The starting design is a 67-residue minibinder that sits against an actinomycete pyridoxamine 5'-phosphate oxidase N-terminal domain-containing protein. All structures and outcomes here are computed predictions, not laboratory measurements.

Target: MTAAPRPRGQRVQDARRRLDEDVDAWVATADRAGTPHLVPLSFLWDGETLLISTAAGNPTARNLRAGGRVRLTIGPTRDVVLIEGSAVVADRITDEVADAFATKTGFDPREQRDYPYFRIRPALIQAWREVNEIAGRDLMVGGEWLT

Starting design: MESRAEIIRRSAERVRELAKDRSREEFDSIIRRFEKVVFNAPPDIDDDDDLADVLERAIEQLAKNSS

A model of the two together, with the target as the first chain:
Amino acid sequence: MTAAPRPRGQRVQDARRRLDEDVDAWVATADRAGTPHLVPLSFLWDGETLLISTAAGNPTARNLRAGGRVRLTIGPTRDVVLIEGSAVVADRITDEVADAFATKTGFDPREQRDYPYFRIRPALIQAWREVNEIAGRDLMVGGEWLT
Amino acid sequence: MESRAEIIRRSAERVRELAKDRSREEFDSIIRRFEKVVFNAPPDIDDDDDLADVLERAIEQLAKNSS
């Protein structure tokens, strides 16, 4: 017995709630040969972008510097929020933003040596729960929320 | 050569020692902050010396905030 599919407006609200409330996301990157890399990282959503931070020597950081392409998921696998976007090194974040990151995640990269921040701008966001939500799963295309 | 497991065990022991005389709330806070540093240095760090450095700096910062 499957609940009726959520209309897009409800899915947008649900996805934004996860972005605001969930602390960690699975982050997928790849090197130039296409070798995938998938790890969890803590993040901050500011309403438009996701901010993450990890050690500069990690494969994720190297992959993002090399190509900048990224995919993320948040939430459980039966309540999918899938994000595709591009990342850049965020080398000029304010103390206010860094404080917000630390408050949300419990992790303050400023306390560590060489944990760069990366800012991820979504281009595609999809959300679905069961097969009856595959249709209409696009919430953002080309960096624009669908109405 | 120190293994990854030995590095993690040694670091956990140091964190526990740092927190031994703290209130329950302070102890929990110190543990959570350490766990978040480890979480955001994913287990696929390729160089165990880098892992040891990351964990040592986290412990040093926790010690500074505790005095």

The binder's second helix lies across target Asp24, Pro40 to Ser42 and Phe107. The following loop reaches target His37 and Arg62, and the third helix runs along target Glu111 to Tyr115. Each trial mutates the template, the best binder so far.

## Trial 1

What does K36R+P42A do? Predicted binding is much stronger, and this becomes the template. In the second helix, Arg36 keeps lysine's salt bridge to target Asp24 and adds hydrogen bonds to target Ser42 and the Thr105 backbone, as its branched tip allows. Loop residue Ala42 gives up proline's packing on target Val39 and Leu41. The arginine plausibly helps, but neither mutation is tested alone.

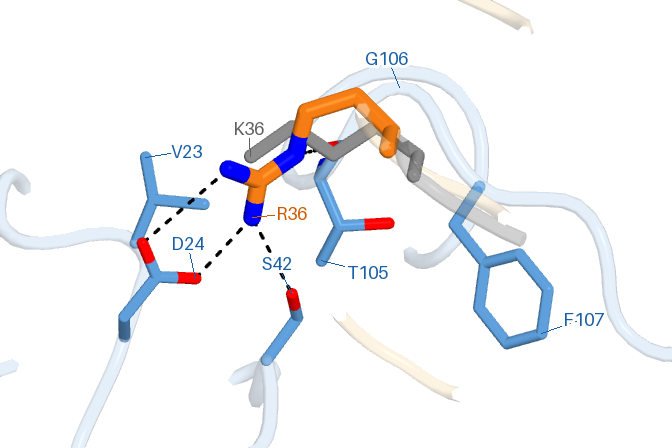
K36R near target Asp24, Ser42 and Thr105, with the old side chain gray, the new one orange and target residues blue. Throughout, dashed lines are the polar contacts of just the one model drawn; some don't hold up in repeat predictions, and the text doesn't count them.

## Trial 2

How does A41L+D44Q+R57L+N65Q fare? It ranks far lower, with no reliable placement on the target. In the template, loop residue Asp44 hydrogen-bonds to target His37, Thr54 and Thr60, a network that longer, neutral glutamine may not reproduce. Leucine could also crowd position 41, near target Tyr115.

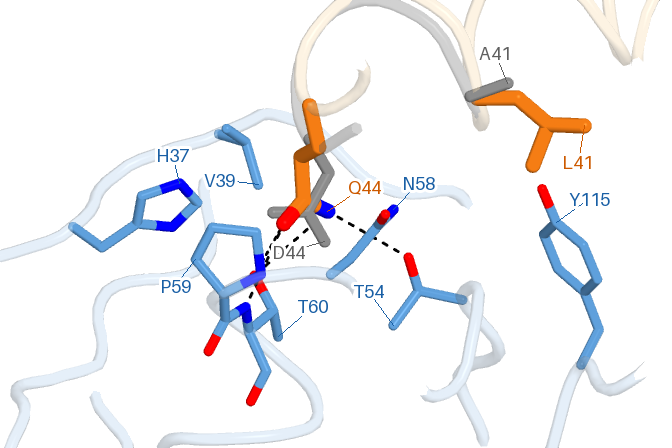
D44Q and A41L with target His37, Thr54, Thr60 and Tyr115.

## Trial 3

What follows from R36E+F39L+A41V+N65R? The binder is predicted to bind much more weakly, and its position becomes uncertain. Glu36 would put a negative charge beside target Asp24, replacing attraction with repulsion. Leu39 also offers less surface than the phenylalanine ring that rests on target Asp24, Pro40 and Leu41.

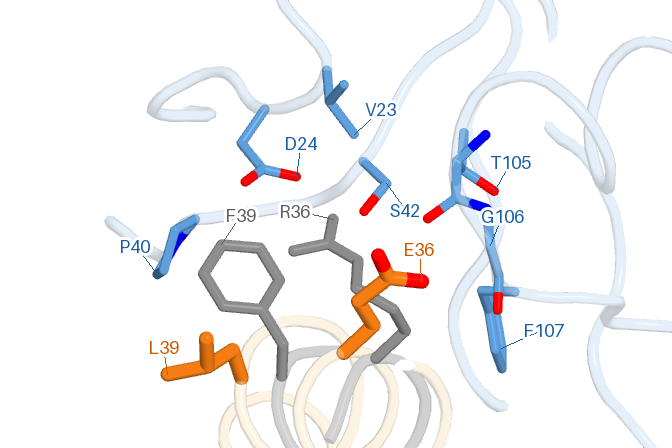
R36E and F39L laid onto the template's pose, near target Asp24 and Pro40.

## Trial 4

Where does R33L+F39L+D44H+R57M rank? It falls far below the template, without a dependable binding pose. Leu33, in the second helix, cannot keep arginine's salt bridge to target Glu111, and histidine is bulky and uncharged compared with Asp44. The Phe39 ring is gone too, so several causes are possible.

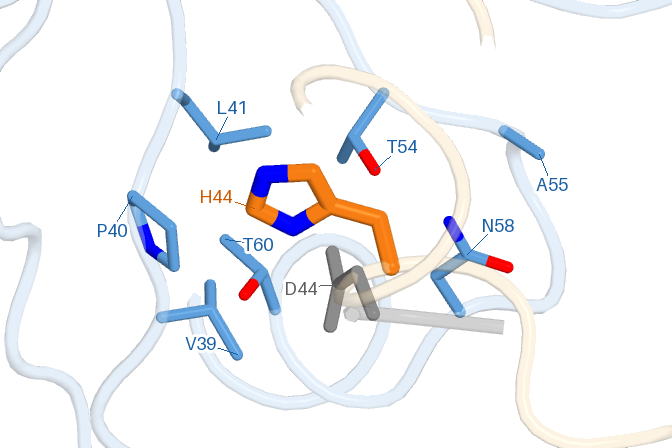
D44H laid onto the template's pose, near target Val39, Thr54 and Thr60.

## Trial 5

How does the interface respond to R33P+P43G? The modelled interface deteriorates sharply. Pro33 loses the salt bridge to target Glu111 and only grazes target Gly106; proline also tends to disrupt helices. Gly43 gives up proline's packing on target Val39 and Pro40 and probably loosens the loop. Binder Asn40 and Ala41 gain backbone hydrogen bonds, but the design still loses ground.

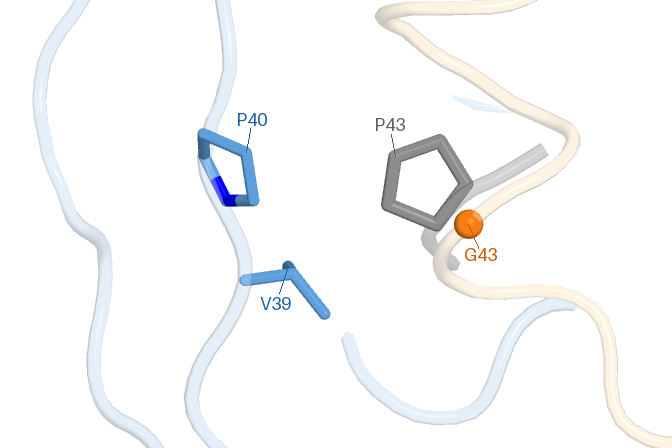
P43G beside target Val39 and Pro40.

## Trial 6

What happens with R36L+V54N+A58L+Q61R? Predicted binding is far weaker, and no clear pose emerges. Leucine cannot supply Arg36's salt bridge or hydrogen bonds. In the third helix, polar Asn54 may be a poor substitute for valine against target Gln112 and Tyr115.

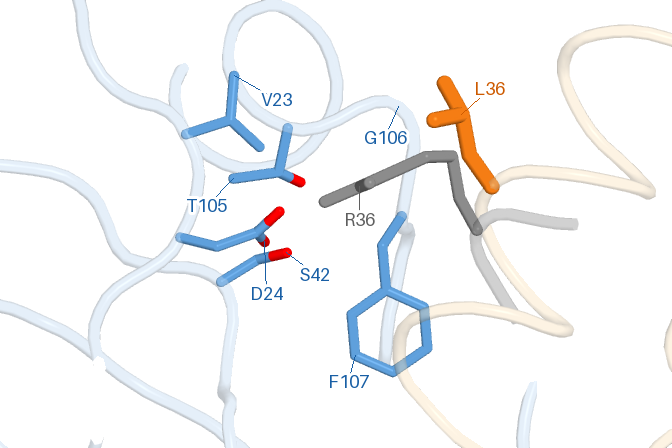
R36L near target Asp24, Ser42 and Thr105.

## Trial 7

How does R33L+N40F+I45T+A58Y compare? It ranks much lower and cannot be placed with confidence. The template's Asn40, late in the second helix, hydrogen-bonds to both the side chain and backbone of target Ser42. Phenylalanine cannot do this and needs more room. Leu33 also removes the charge that pairs with target Glu111.

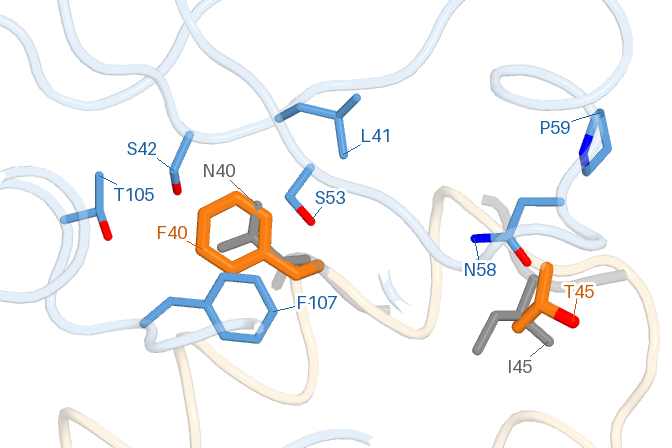
N40F and I45T laid onto the template's pose, near target Ser42, Asn58 and Phe107.

## Trial 8

What comes of F39K+A41E? The design is predicted to bind far more weakly, with no settled pose. Both mutations charge nonpolar positions in the second helix. Although lysine might pair with target Asp24, it lacks a ring to cover target Pro40 and Leu41, and glutamate may be too large for alanine's place.

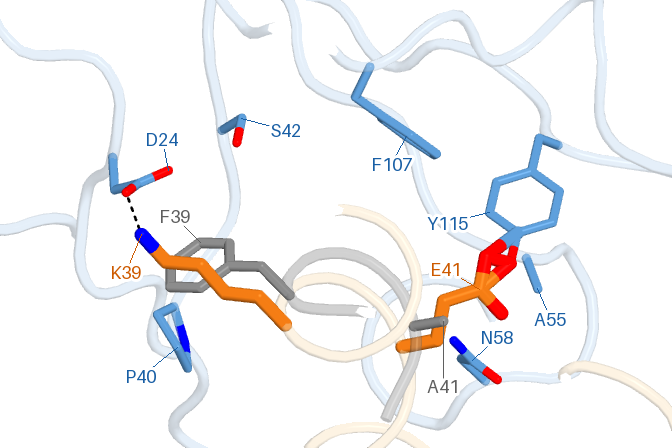
F39K and A41E with target Asp24, Pro40 and Tyr115.

## Trial 9

What is the effect of F39L+D44Q+D46E+R57V? Predicted binding weakens greatly, leaving the binder's placement unresolved. Glu46 retains the charge that pairs with target Arg62, so suspicion falls more on losing the Phe39 ring, the Asp44 network or Arg57's packing on target Glu111 and Gln112.

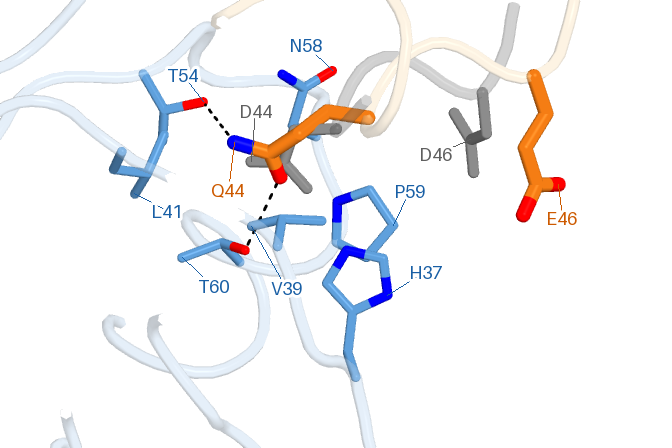
D44Q and D46E near target His37, Pro59 and Thr60.

## Trial 10

How does R36I+N40R+I45F+R57Q turn out? The modelled interface deteriorates badly. Ile36 retains only packing on target Gly106. Arg40 takes over the bonds to target Asp24 and Thr105, but neither position now hydrogen-bonds to target Ser42, and binder Phe39 loses contact with target Asp24 and Leu41. New contacts from Phe45 to target Ala55 and Gln57 to the target Arg113 backbone apparently cannot compensate.

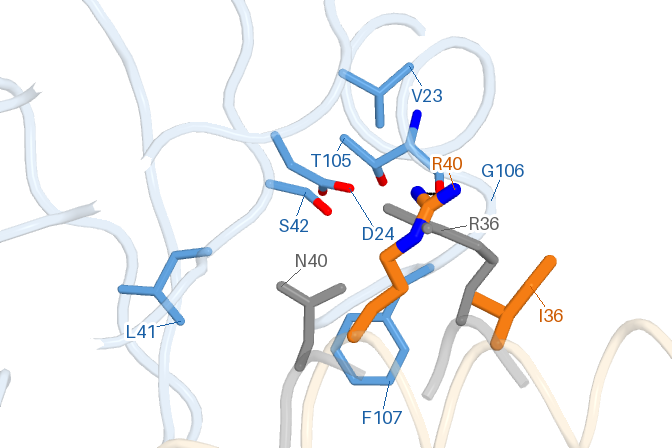
N40R and R36I near target Asp24, Ser42 and Thr105.

## Trial 11

What does I45M+D46I+V54T+Q61F bring? It ranks higher and becomes the template. Threonine, shaped like valine, keeps position 54 packed on target Gln112 and Tyr115 while adding a hydrogen bond to the tyrosine, a possible source of the gain. Met45 and Phe61 still pack on target Asn58 and Glu111, respectively. Ile46 stays on target Pro59 without the salt bridge to target Arg62, which therefore seems dispensable.

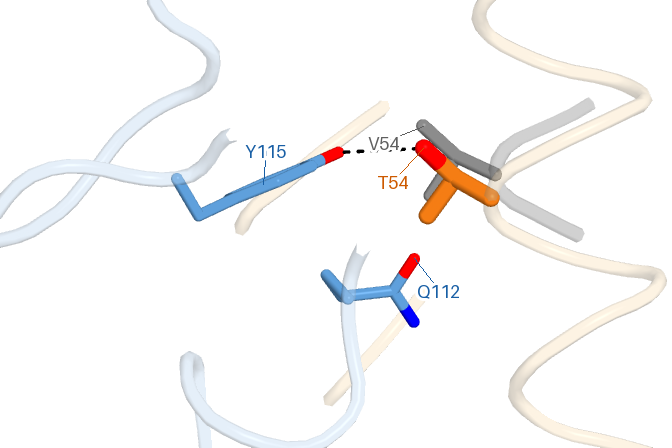
V54T beside target Gln112 and Tyr115.

## Trial 12

What results from R22K+D53E+E60R+N65R? The design is predicted to bind more tightly, and all four mutations carry forward. In the third helix, Asp53 only brushes the target, whereas longer Glu53 forms a salt bridge with target Arg113. Arg65 forms another with target Glu111. These complementary charges may explain the gain, since Lys22 and Arg60 make no lasting contact.

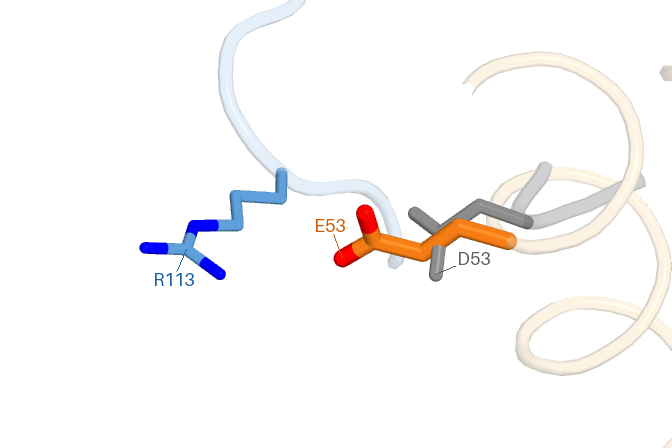
D53E beside target Arg113.

## Trial 13

Where does N40L+A41Q+E53D+F61L land? It ranks far lower and lacks a trustworthy pose. Leu40 resembles asparagine in size but cannot hydrogen-bond to target Ser42 through its side chain. Gln41 adds bulk where alanine now packs on target Tyr115, and Asp53 is probably too short for target Arg113.

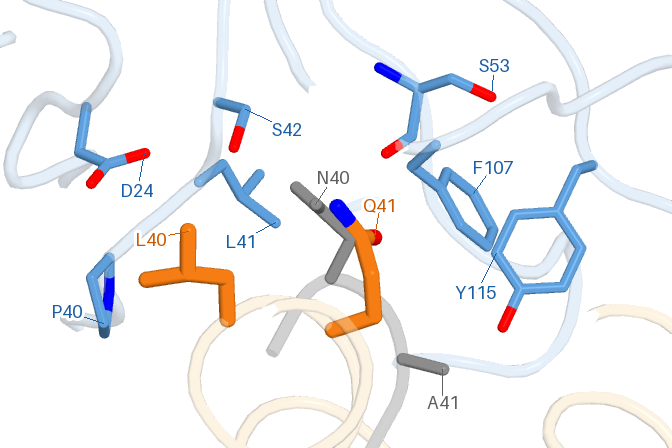
N40L and A41Q near target Ser42, Phe107 and Tyr115.

## Trial 14

How does R36K+M45I+F61Q+R65N perform? Predicted binding is much weaker with these starting residues restored. Lys36 still bonds to target Asp24 and Ser42 but misses the Thr105 backbone. Asn65 loses the salt bridge to target Glu111, and binder Ala41 and Asp44 lose hydrogen bonds to target Asn58. This fits a preference for Arg36 without isolating it.

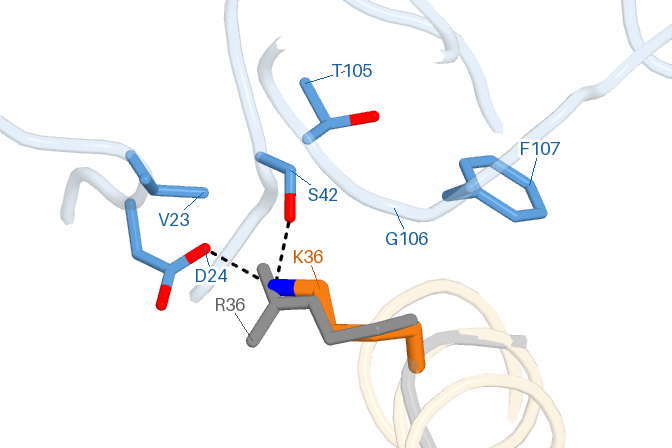
R36K near target Asp24, Ser42 and Thr105.

## Trial 15

What does R4K+L18I+D48P+S66A change? The design ranks higher and becomes the template. None of these positions, in the first and third helices, steadily touches the target before or after, and binder Arg65 even loses its salt bridge to target Glu111. The contacts do not explain the gain; Pro48 might stabilize the start of its helix.

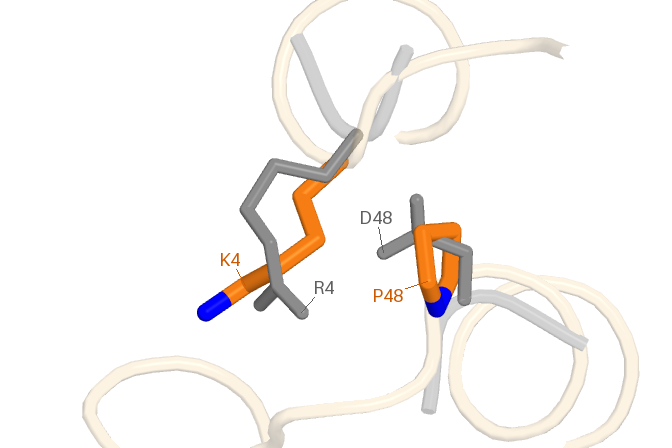
R4K and D48P, with no target residue close enough to be drawn.

## Trial 16

What is the outcome of D44E+R57K? The binder is predicted to bind more weakly, although both charges are preserved. Glu44 keeps hydrogen bonds to target His37 and Thr60 but trades one with target Asn58 for one with Thr54, while binder Ile46 leaves target Pro59. Lys57 still packs on target Gln112 but loses arginine's hydrogen bond to the target Glu111 backbone. Side-chain geometry appears to matter beyond charge.

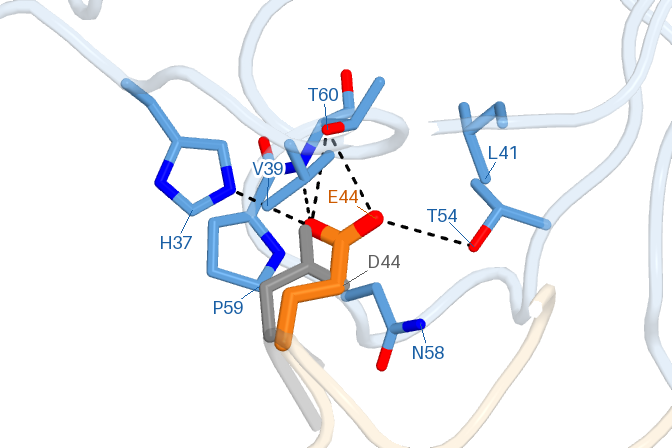
D44E among target His37, Thr54, Asn58 and Thr60.

## What the target wants

The best design comes from trial 15 and carries the mutations of trials 1, 11, 12 and 15. It ranks far above the start, with a confidently predicted interface.

Final design: MESKAEIIRRSAERVREIAKDKSREEFDSIIRRFERVVFNAAPDMIDPDDLAETLERAIRFLAKRAS

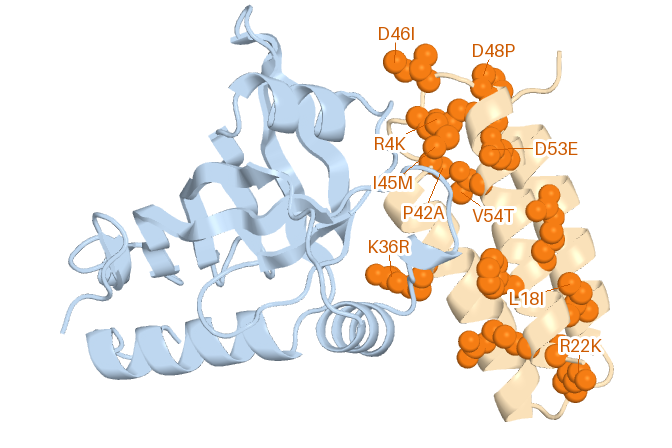
The final complex, with the target pale blue, the binder pale orange and side chains that differ from the start as orange spheres.

In the binder's second helix, the predictions favor Arg36 for target Asp24, Ser42 and Thr105, aromatic Phe39 over target Pro40 and Leu41, hydrogen-bonding Asn40 at target Ser42, and small Ala41 beside target Tyr115. In the loop, they favor short, acidic Asp44 among target His37, Asn58 and Thr60, and accept nonpolar residues at 45 and 46. In the third helix, they favor Glu53 reaching target Arg113, the Thr54 hydroxyl at target Tyr115, and Arg57 at the target Glu111 backbone, with Phe61 packed nearby.

They disfavor acidic or nonpolar residues at 36, replacing Phe39 or Asn40, enlarging Ala41 or Asp44, and proline at 33 paired with glycine at 43. Every trial combines mutations, so each single-position preference remains an inference.